The target is large ribosomal subunit protein uL23 from Rhodopirellula baltica.

Target sequence: MSAIQPPKPVERKIELEPHQILLKPLVTEKGVHRATRNNQYAFQIHRDATKLDVKKAVEHLFDVKVLKVRTQTRKGKARRFKYKIGRTSDWKKAIVSLHEDHRIDFF

Starting nanobody, numbered sequentially along the chain: QVQLQESGGGLVQPGGSLRLSCAASGFTFSDNDMYWVRQAPEKGLEWVSTIEEDGSDPYYKDSVKGRFTVSRDNAKNTLYLQMNSLKPEDAAQYYCATFIHTHGYMRSYRGQGTQVTVSS

Modelled complex:
Amino acid sequence: MSAIQPPKPVERKIELEPHQILLKPLVTEKGVHRATRNNQYAFQIHRDATKLDVKKAVEHLFDVKVLKVRTQTRKGKARRFKYKIGRTSDWKKAIVSLHEDHRIDFF
Amino acid sequence: QVQLQESGGGLVQPGGSLRLSCAASGFTFSDNDMYWVRQAPEKGLEWVSTIEEDGSDPYYKDSVKGRFTVSRDNAKNTLYLQMNSLKPEDAAQYYCATFIHTHGYMRSYRGQGTQVTVSS
């Protein structure tokens, strides 16, 4: 075989569709309160999503204007085994602030 | 095509119990978190409970914790809300709800609701 191997691909952010970026709303008591008081909305998002990805996804999926996005990488839950502690998969959370004239009605 | 149909509401005395059901069709029920919300007269919609797609990690509004239990049967595409120790402030139209990605949109859906009335 004399074919030249292609170069290793450059590590790149995966191109994601809006519905792949924004996985689900985080509807908890605190989340509902935050939405009502502060027009801020929490979502579980793709681990590789950036703040800009989230902004674009929320604006696309809900047709709203996003002012600010904060993200956090959250550790998976610790699990005890007989000998070792294991963990569930890590996940990513976004808190999205909307323009005052825009709201997301979760219901 | 998405359909949610609540049932099981009725009139009950304070301290009584009711079990609400929500029959779901037109989407993959087992892939979606489900929610209970309610609306009392002259009030906005109020979140009551959330249950994740596999039935784990149920969440409740503080005022109903210990009295209400949300559950689901993914084989029957049915969501339940067991309401115990009912109080007059629990009287409301109760809706089940979900969010579904469809054709590049995330959309919320809820049924027509079922009425819960609590009076002595």
């Amino acid at each position: 075989m004399s074919a030249i191997q292609p170069p290793k691909p450059v590590e790149r952010k995966i191109e994601l569709e809006p519905h792949q970026i924004l996985l689900k709303p985080l509807v908890t008591e605190k989340g509902v309160h935050r939405a009502t008081r502060n027009n801020q909305y929490a979502f579980q998002i793709h681990r590789d999503a950036t703040k800009l990805d989230v902004k674009k996804a929320v604006e696309h999926l809900f047709d709203v204007k996003v002012l600010k996005v904060r993200t956090q990488t959250r550790k998976g839950k610790a699990r005890r085994f007989k000998y070792k502690i294991g963990r569930t998969s890590d996940w990513k959370k976004a808190i999205v602030s909307l323009h005052e004239d825009h709201r997301i009605d979760f219901f | 095509q998405v359909q949610l149909q609540e049932s099981g509401g009725g009139l009950v005395q304070p301290g009584g119990s009711l079990r609400l059901s929500c029959a779901a069709s037109g989407f993959t029920f087992s892939d979606n978190d489900m929610y209970w919300v309610r609306q009392a007269p002259e009030k906005g919609l109020e979140w009551v409970s959330t249950i994740e797609e596999d039935g784990s990690d149920p969440y409740y509004k503080d005022s109903v914790k210990g009295r209400f239990t949300v559950s689901r049967d993914n084989a029957k595409n049915t969501l339940y809300l067991q309401m115990n120790s009912l109080k007059p402030e629990d009287a409301a139209q109760y809706y089940c709800a979900t969010f579904i990605h469809t054709h590049g949109y995330m959309r919320s859906y809820r049924g027509q609701g079922t009425q819960v009335t609590v009076s002595s």

All structures and binding effects described here were computed, and none was measured.

## Design 1: Y105→K

According to the prediction, Y105→K in CDR3 made the binder far better at holding the target. The tyrosine had only grazed target L61, whereas the lysine lay against it, hydrogen-bonded to the H60 backbone and formed a salt bridge with D63. Binder M106 gained a backbone hydrogen bond to target L61, although some contacts with target F107 and L22 lapsed. This site seemed to prefer a polar side chain to a large aromatic one, and the lysine was carried forward.

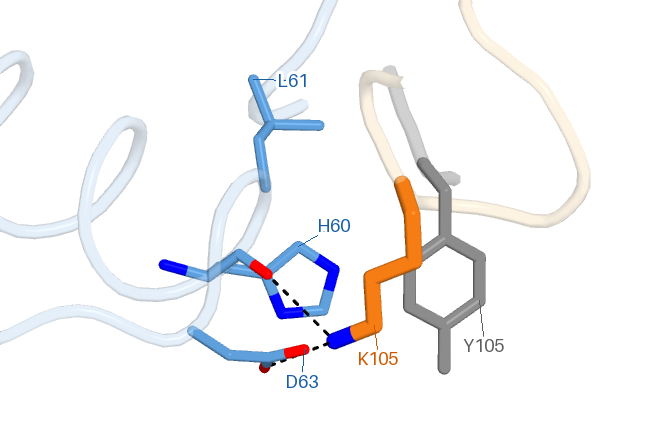
Y105→K beside target H60, L61 and D63, with the old side chain in gray, the new one in orange and target residues in blue. Dashes in these pictures mark polar contacts in a single prediction; only those that persist from model to model count as bonds in the text.

## Design 2: S56→Y

The S56→Y variant was predicted to engage the target more strongly than the best design so far. This CDR2 serine had no steady partner, but the tyrosine rested on target R79 and hydrogen-bonded to the R80 backbone, while its own backbone bonded to R79. Binder D54 also gained a salt bridge with that arginine. A side chain long enough to reach R79 probably helped, and Y56 was kept alongside K105.

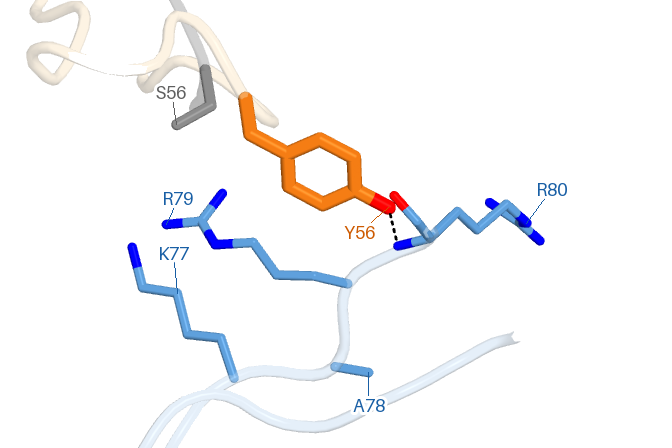
S56→Y with target K77, A78, R79 and R80.

## Design 3: K105→I

With K105→I, the modelled interaction lost strength against the best design so far. Isoleucine kept none of the lysine's contacts with target H60, L61 and D63, and neighbouring binder G104 lost its backbone hydrogen bond to H60. A branched hydrocarbon appeared ill suited to this partly polar patch, so the lysine stayed.

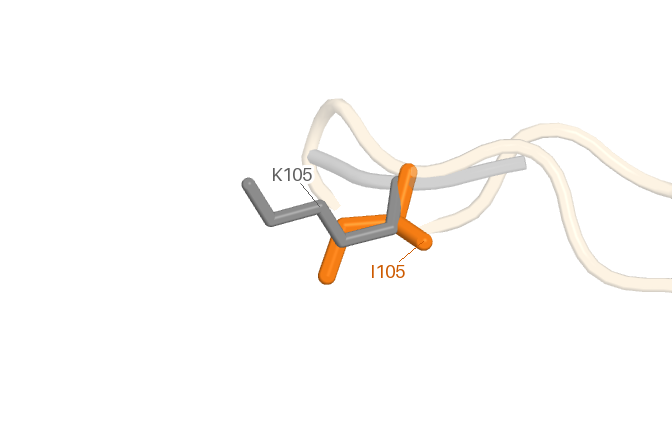
K105→I, with the old binder laid onto the new pose and no target residue near enough to draw.

## Design 4: M106→I

The prediction was that M106→I in CDR3 made the binder far worse at holding the target. Methionine had leaned on target F62 and shared a backbone-to-backbone hydrogen bond with L61; isoleucine touched target L23 instead. Backbone hydrogen bonds from binder G104 to target H60 and binder D62 to target E29 also disappeared. Branching close to the main chain may have kept the loop from seating as before, and methionine was retained.

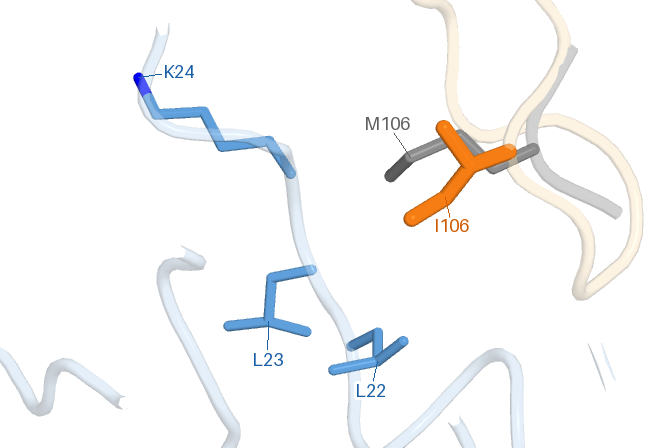
M106→I near target L22, L23 and K24, with the old binder laid onto the new pose.

## Design 5: Y59→L

In the model, the Y59→L variant engaged the target about as strongly as the best design so far. Leucine preserved this CDR2 position's contact with target T28 but, having no hydroxyl, lost the hydrogen bond to K77. That bond apparently contributed little. The mutation was not carried forward.

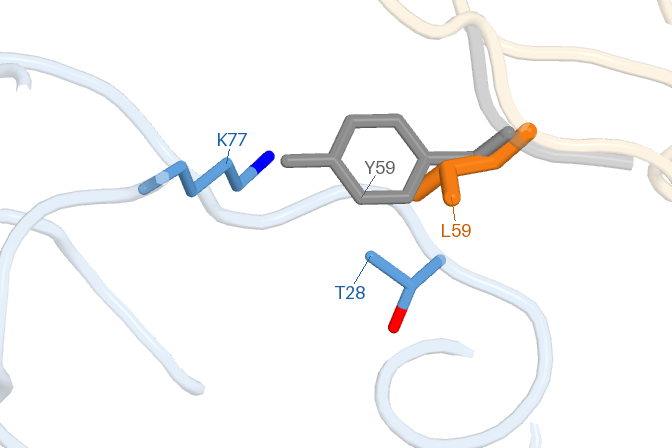
Y59→L with target T28 and K77.

## Design 6: F99→W

The computed interaction of the F99→W variant roughly kept the strength of the best design so far. This CDR3 phenylalanine sat among target P25, F62 and F106. Tryptophan held those contacts, reached I104 and hydrogen-bonded to the F106 backbone. The added contacts brought no clear benefit, and tryptophan was not adopted.

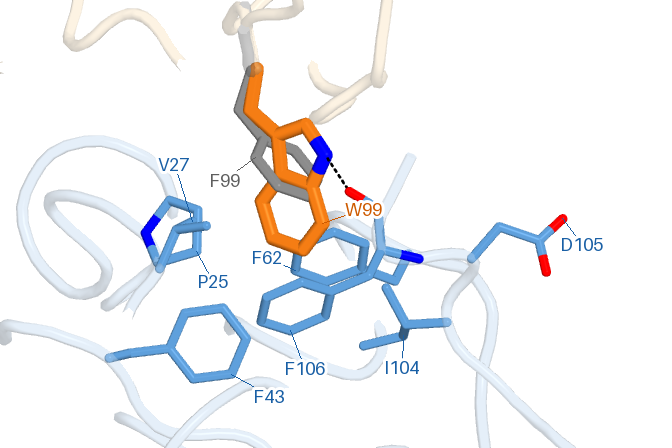
F99→W among target P25, F62, I104, F106 and their neighbours.

## Design 7: S108→A

By the prediction, S108→A in CDR3 left the binder no better or worse at holding the target. The serine's hydrogen bond to the backbone of target D105 gave way to glancing contacts with D105, F106 and F107. The hydroxyl therefore looked dispensable, though serine stayed.

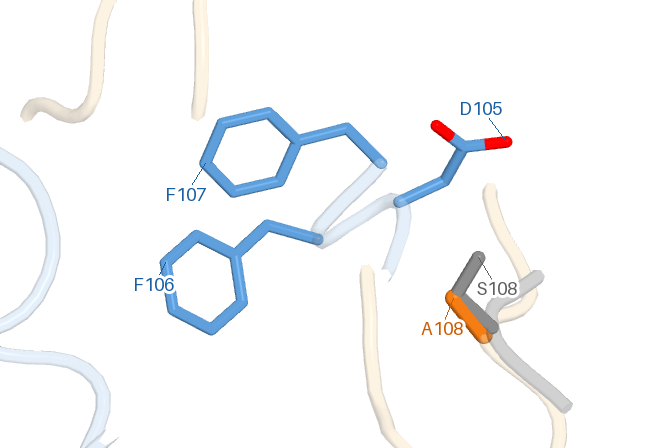
S108→A beside target D105, F106 and F107.

## Design 8: K105→V

The K105→V variant was expected to engage the target less strongly than the best design so far. Valine only brushed target L61, with no bond to H60 or D63, and binder G104 again lost its hydrogen bond to target H60. As with isoleucine, a branched, nonpolar side chain seemed a poor match here, and lysine was kept.

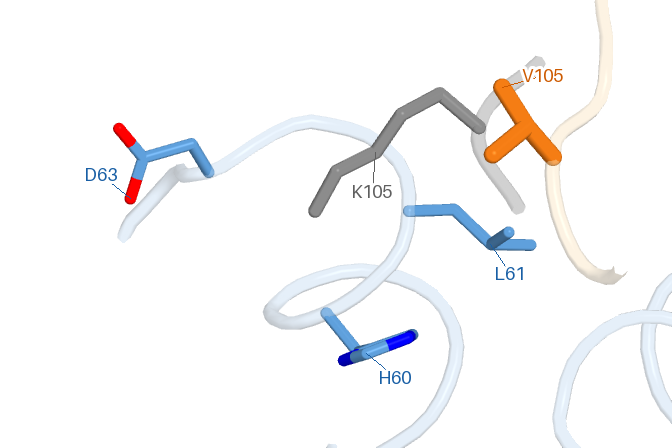
K105→V with target H60, L61 and D63.

## Design 9: T50→I

With T50→I in CDR2, the predicted interaction lost a great deal of strength against the best design so far. Threonine had hydrogen-bonded to the backbone of target V27. The variant could not be placed reliably on the target, so its contacts are unknown, but replacing that hydroxyl with extra hydrocarbon was a plausible cause. Threonine remained.

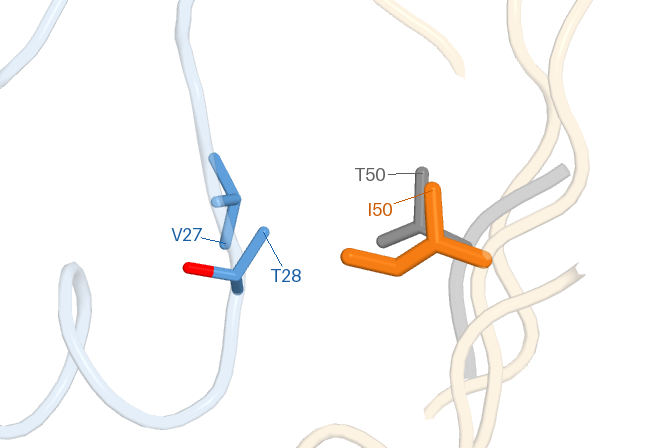
T50→I with target V27 and T28.

## Design 10: F99→M

According to the prediction, F99→M made the binder better at holding the target. Methionine touched the same target residues as phenylalanine, P25, F62 and F106, while binder M106 gained a contact with target L61. The contacts say little about why, but a flexible chain may have fitted this hydrophobic patch better than either aromatic ring. M99 joined Y56 and K105 in the best design so far.

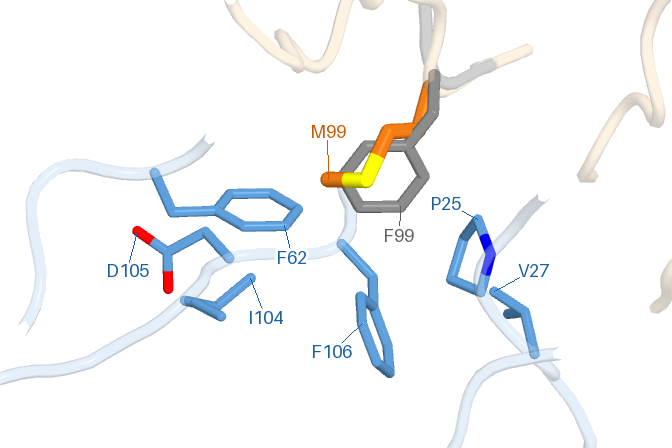
F99→M among target P25, F62, F106 and their neighbours.

## Design 11: Y56→E

The Y56→E variant engaged the target, as modelled, about as strongly as the best design so far. Glutamate lost the hydrogen bond to the target R80 backbone but still lay along R79. This suggested that reaching the arginine, which serine had not done, mattered more than having a ring. Tyrosine was retained.

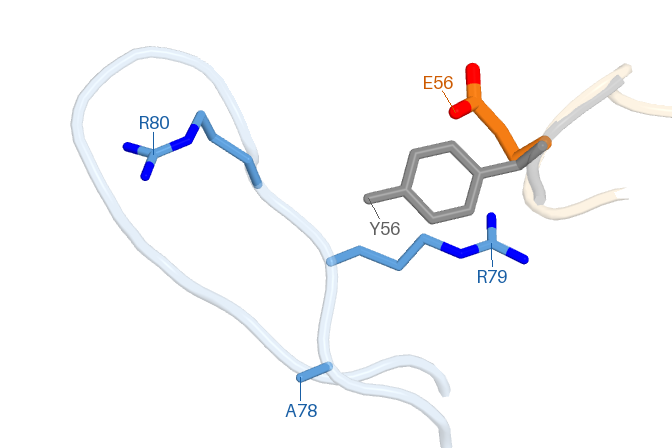
Y56→E with target A78, R79 and R80.

## Design 12: D54→Y

With D54→Y in CDR2, the computed interaction stayed about level with the best design so far. The aspartate's salt bridge to target R79 was lost, and tyrosine found no lasting partner. Binder D57 paired with that arginine instead, which may have compensated. The mutation was set aside.

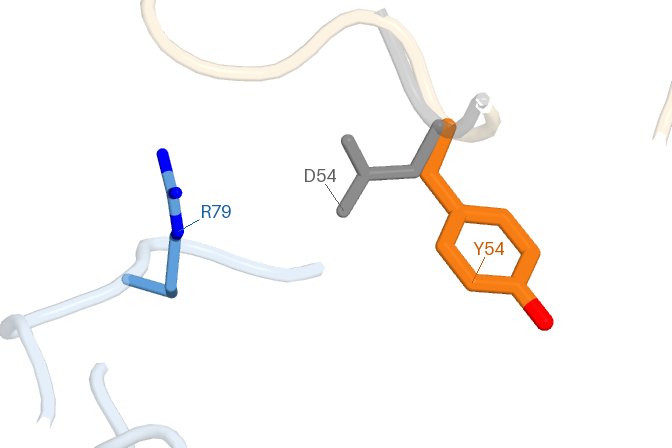
D54→Y near target R79.

## Design 13: P58→A

P58→A in CDR2 was predicted to make the binder neither better nor worse at holding the target. Neither residue made a stable contact across the interface. Binder D57 gained salt bridges to target K77 and R79, while binder K61 lost one to target E29, with no evident net effect. Proline stayed.

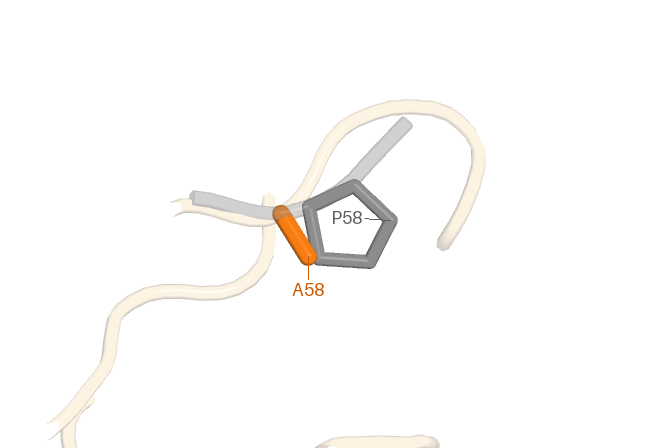
P58→A, with no target residue close enough to be shown.

## Design 14: K105→S

The K105→S variant was computed to engage the target about as strongly as the best design so far. Serine merely skimmed target L61, giving up the bonds to H60 and D63, so the lysine's salt bridge did not appear essential, at least with binder M99 present. Avoiding a hydrophobic side chain here may have mattered more than supplying a charge. Lysine was kept.

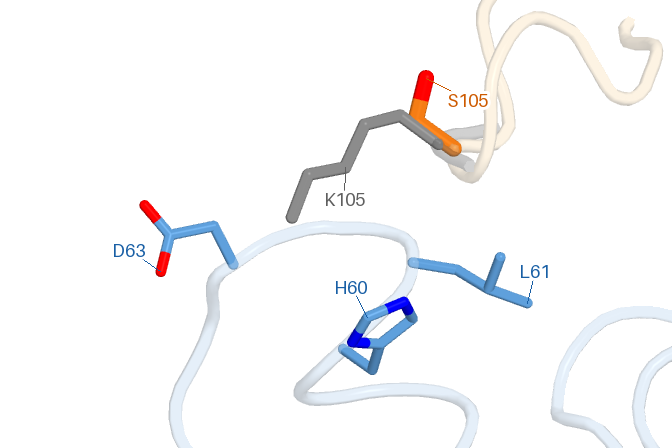
K105→S with target H60, L61 and D63.

## Design 15: G104→T

The modelled interaction of the G104→T variant held about the strength of the best design so far. This CDR3 glycine's backbone hydrogen bond to target H60 was replaced by faint contact with H60 and L61, while binder H101 gained a bond to the target L22 backbone. Losing the G104 bond was thus unlikely to explain the earlier declines by itself. Glycine remained.

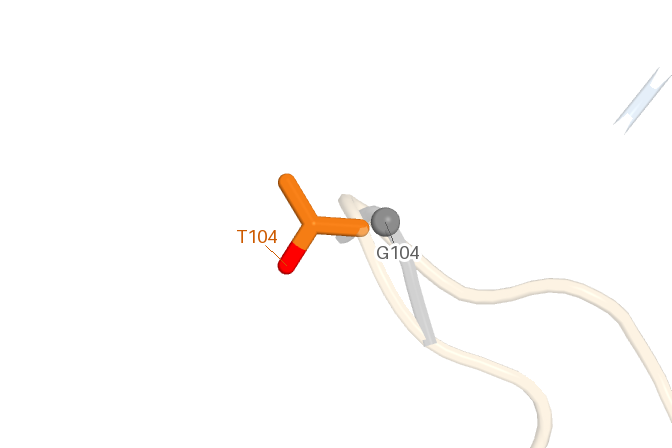
G104→T, with no target residue within drawing distance.

## Design 16: A97→K

In the prediction, A97→K in CDR3 made the binder far worse at holding the target. Alanine had scarcely reached target F107; lysine pressed against F106 and F107 and hydrogen-bonded to their backbones. Elsewhere, binder K61 lost its salt bridge to target E29, and binder M106 no longer rested on target L61. Crowding a long, charged side chain against these aromatic residues probably cost more than the new contacts returned, and alanine was retained.

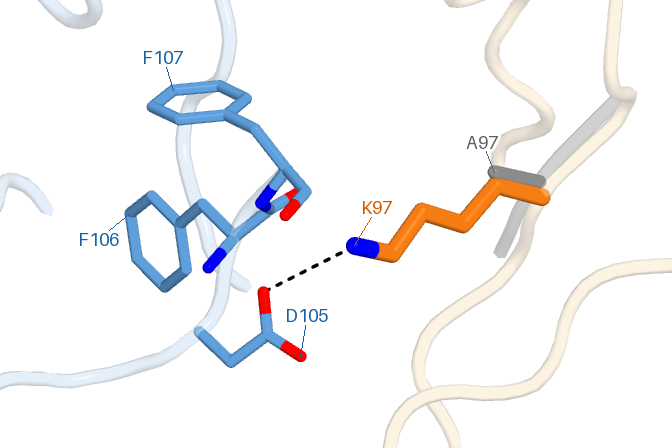
A97→K beside target D105, F106 and F107.

## Design 17: E53→D

The E53→D variant was predicted to engage the target about as strongly as the best design so far. This CDR2 glutamate had made only marginal contact with target K24, and the shorter aspartate made none that persisted. There was apparently little to lose, and glutamate stayed.

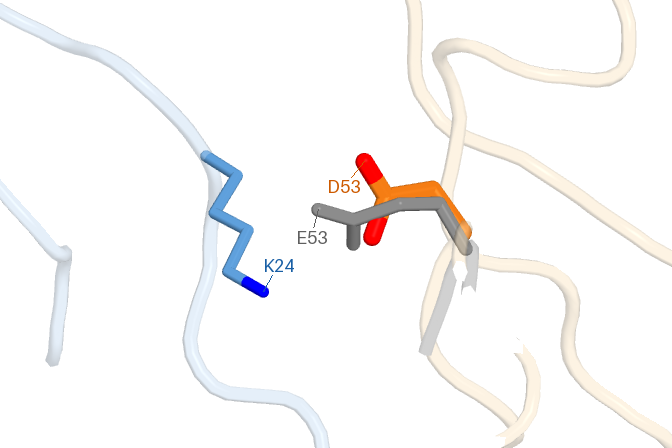
E53→D near target K24.

## Design 18: K105→H

With K105→H, the computed interaction roughly matched the best design so far. Histidine only lightly touched the lysine's target partners, H60, L61 and D63, and binder S108 gained a contact with target F107. Like serine, it suggested that a polar residue could serve here without a salt bridge. Lysine remained in place.

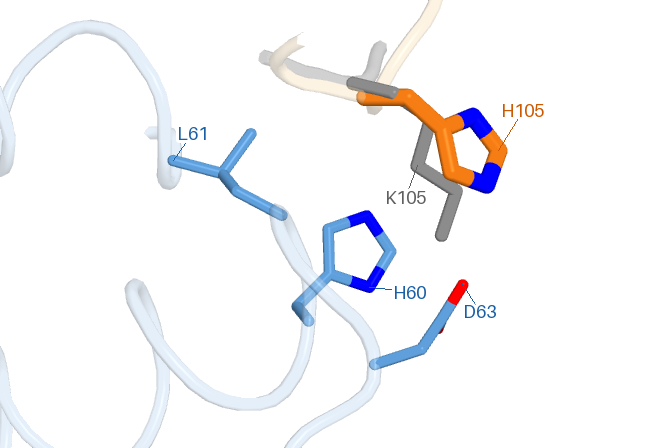
K105→H with target H60, L61 and D63.

## Design 19: D33→Q

According to the prediction, D33→Q in CDR1 left the binder no better or worse at holding the target. Glutamine stayed against target K24 but lost the aspartate's salt bridge. Meanwhile target R79 exchanged binder E52 for D57 as a partner, and binder Y56 lost its bond to target R80. These polar pairings seemed individually expendable, and the mutation was not kept.

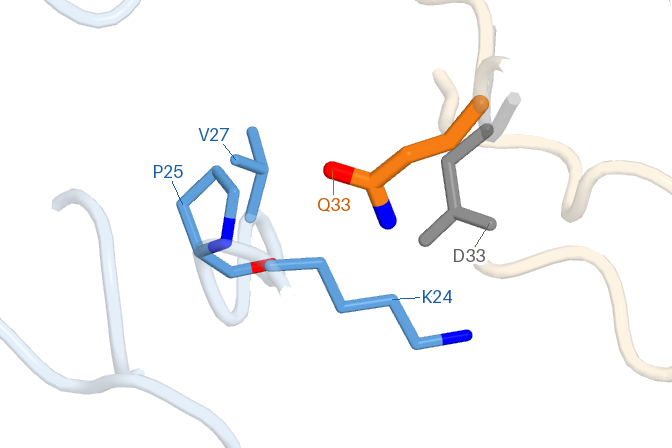
D33→Q with target K24, P25 and V27.

## What this target wants from a binder

The best design overall was design 10, carrying S56→Y/F99→M/Y105→K. It was predicted to bind far better than the starting nanobody, with a confidently modelled interface.

Final sequence: QVQLQESGGGLVQPGGSLRLSCAASGFTFSDNDMYWVRQAPEKGLEWVSTIEEDGYDPYYKDSVKGRFTVSRDNAKNTLYLQMNSLKPEDAAQYYCATMIHTHGKMRSYRGQGTQVTVSS

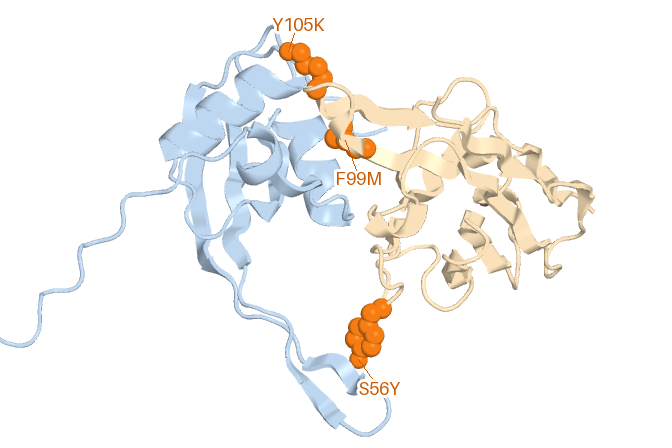
The whole final complex, with the target in pale blue, the binder in pale orange and side chains that differ from the start as orange spheres.

In binder CDR3, the predictions favor methionine at 99, against target P25, F62 and F106, and at 106, against target L61 and F62. Binder position 105 did best with a polar residue: lysine bridged to target D63, but serine and histidine served about equally. In CDR2, they favor threonine at 50, bonding to the target V27 backbone, and a side chain at 56 long enough to lie on target R79, such as tyrosine or glutamate.

Binder Y35 and framework residues V37, L45 and W47 together covered target V27 and F107, although no mutation tested them. Individual salt bridges and hydrogen bonds from binder positions 33, 54, 59, 104 and 108 could be given up at little predicted cost.

The predictions argue against tyrosine, isoleucine or valine at binder position 105, and strongly against isoleucine at 50 or 106 and lysine in place of the small alanine at 97. They appear to reward a side chain that fits its surroundings more than one that simply adds contacts.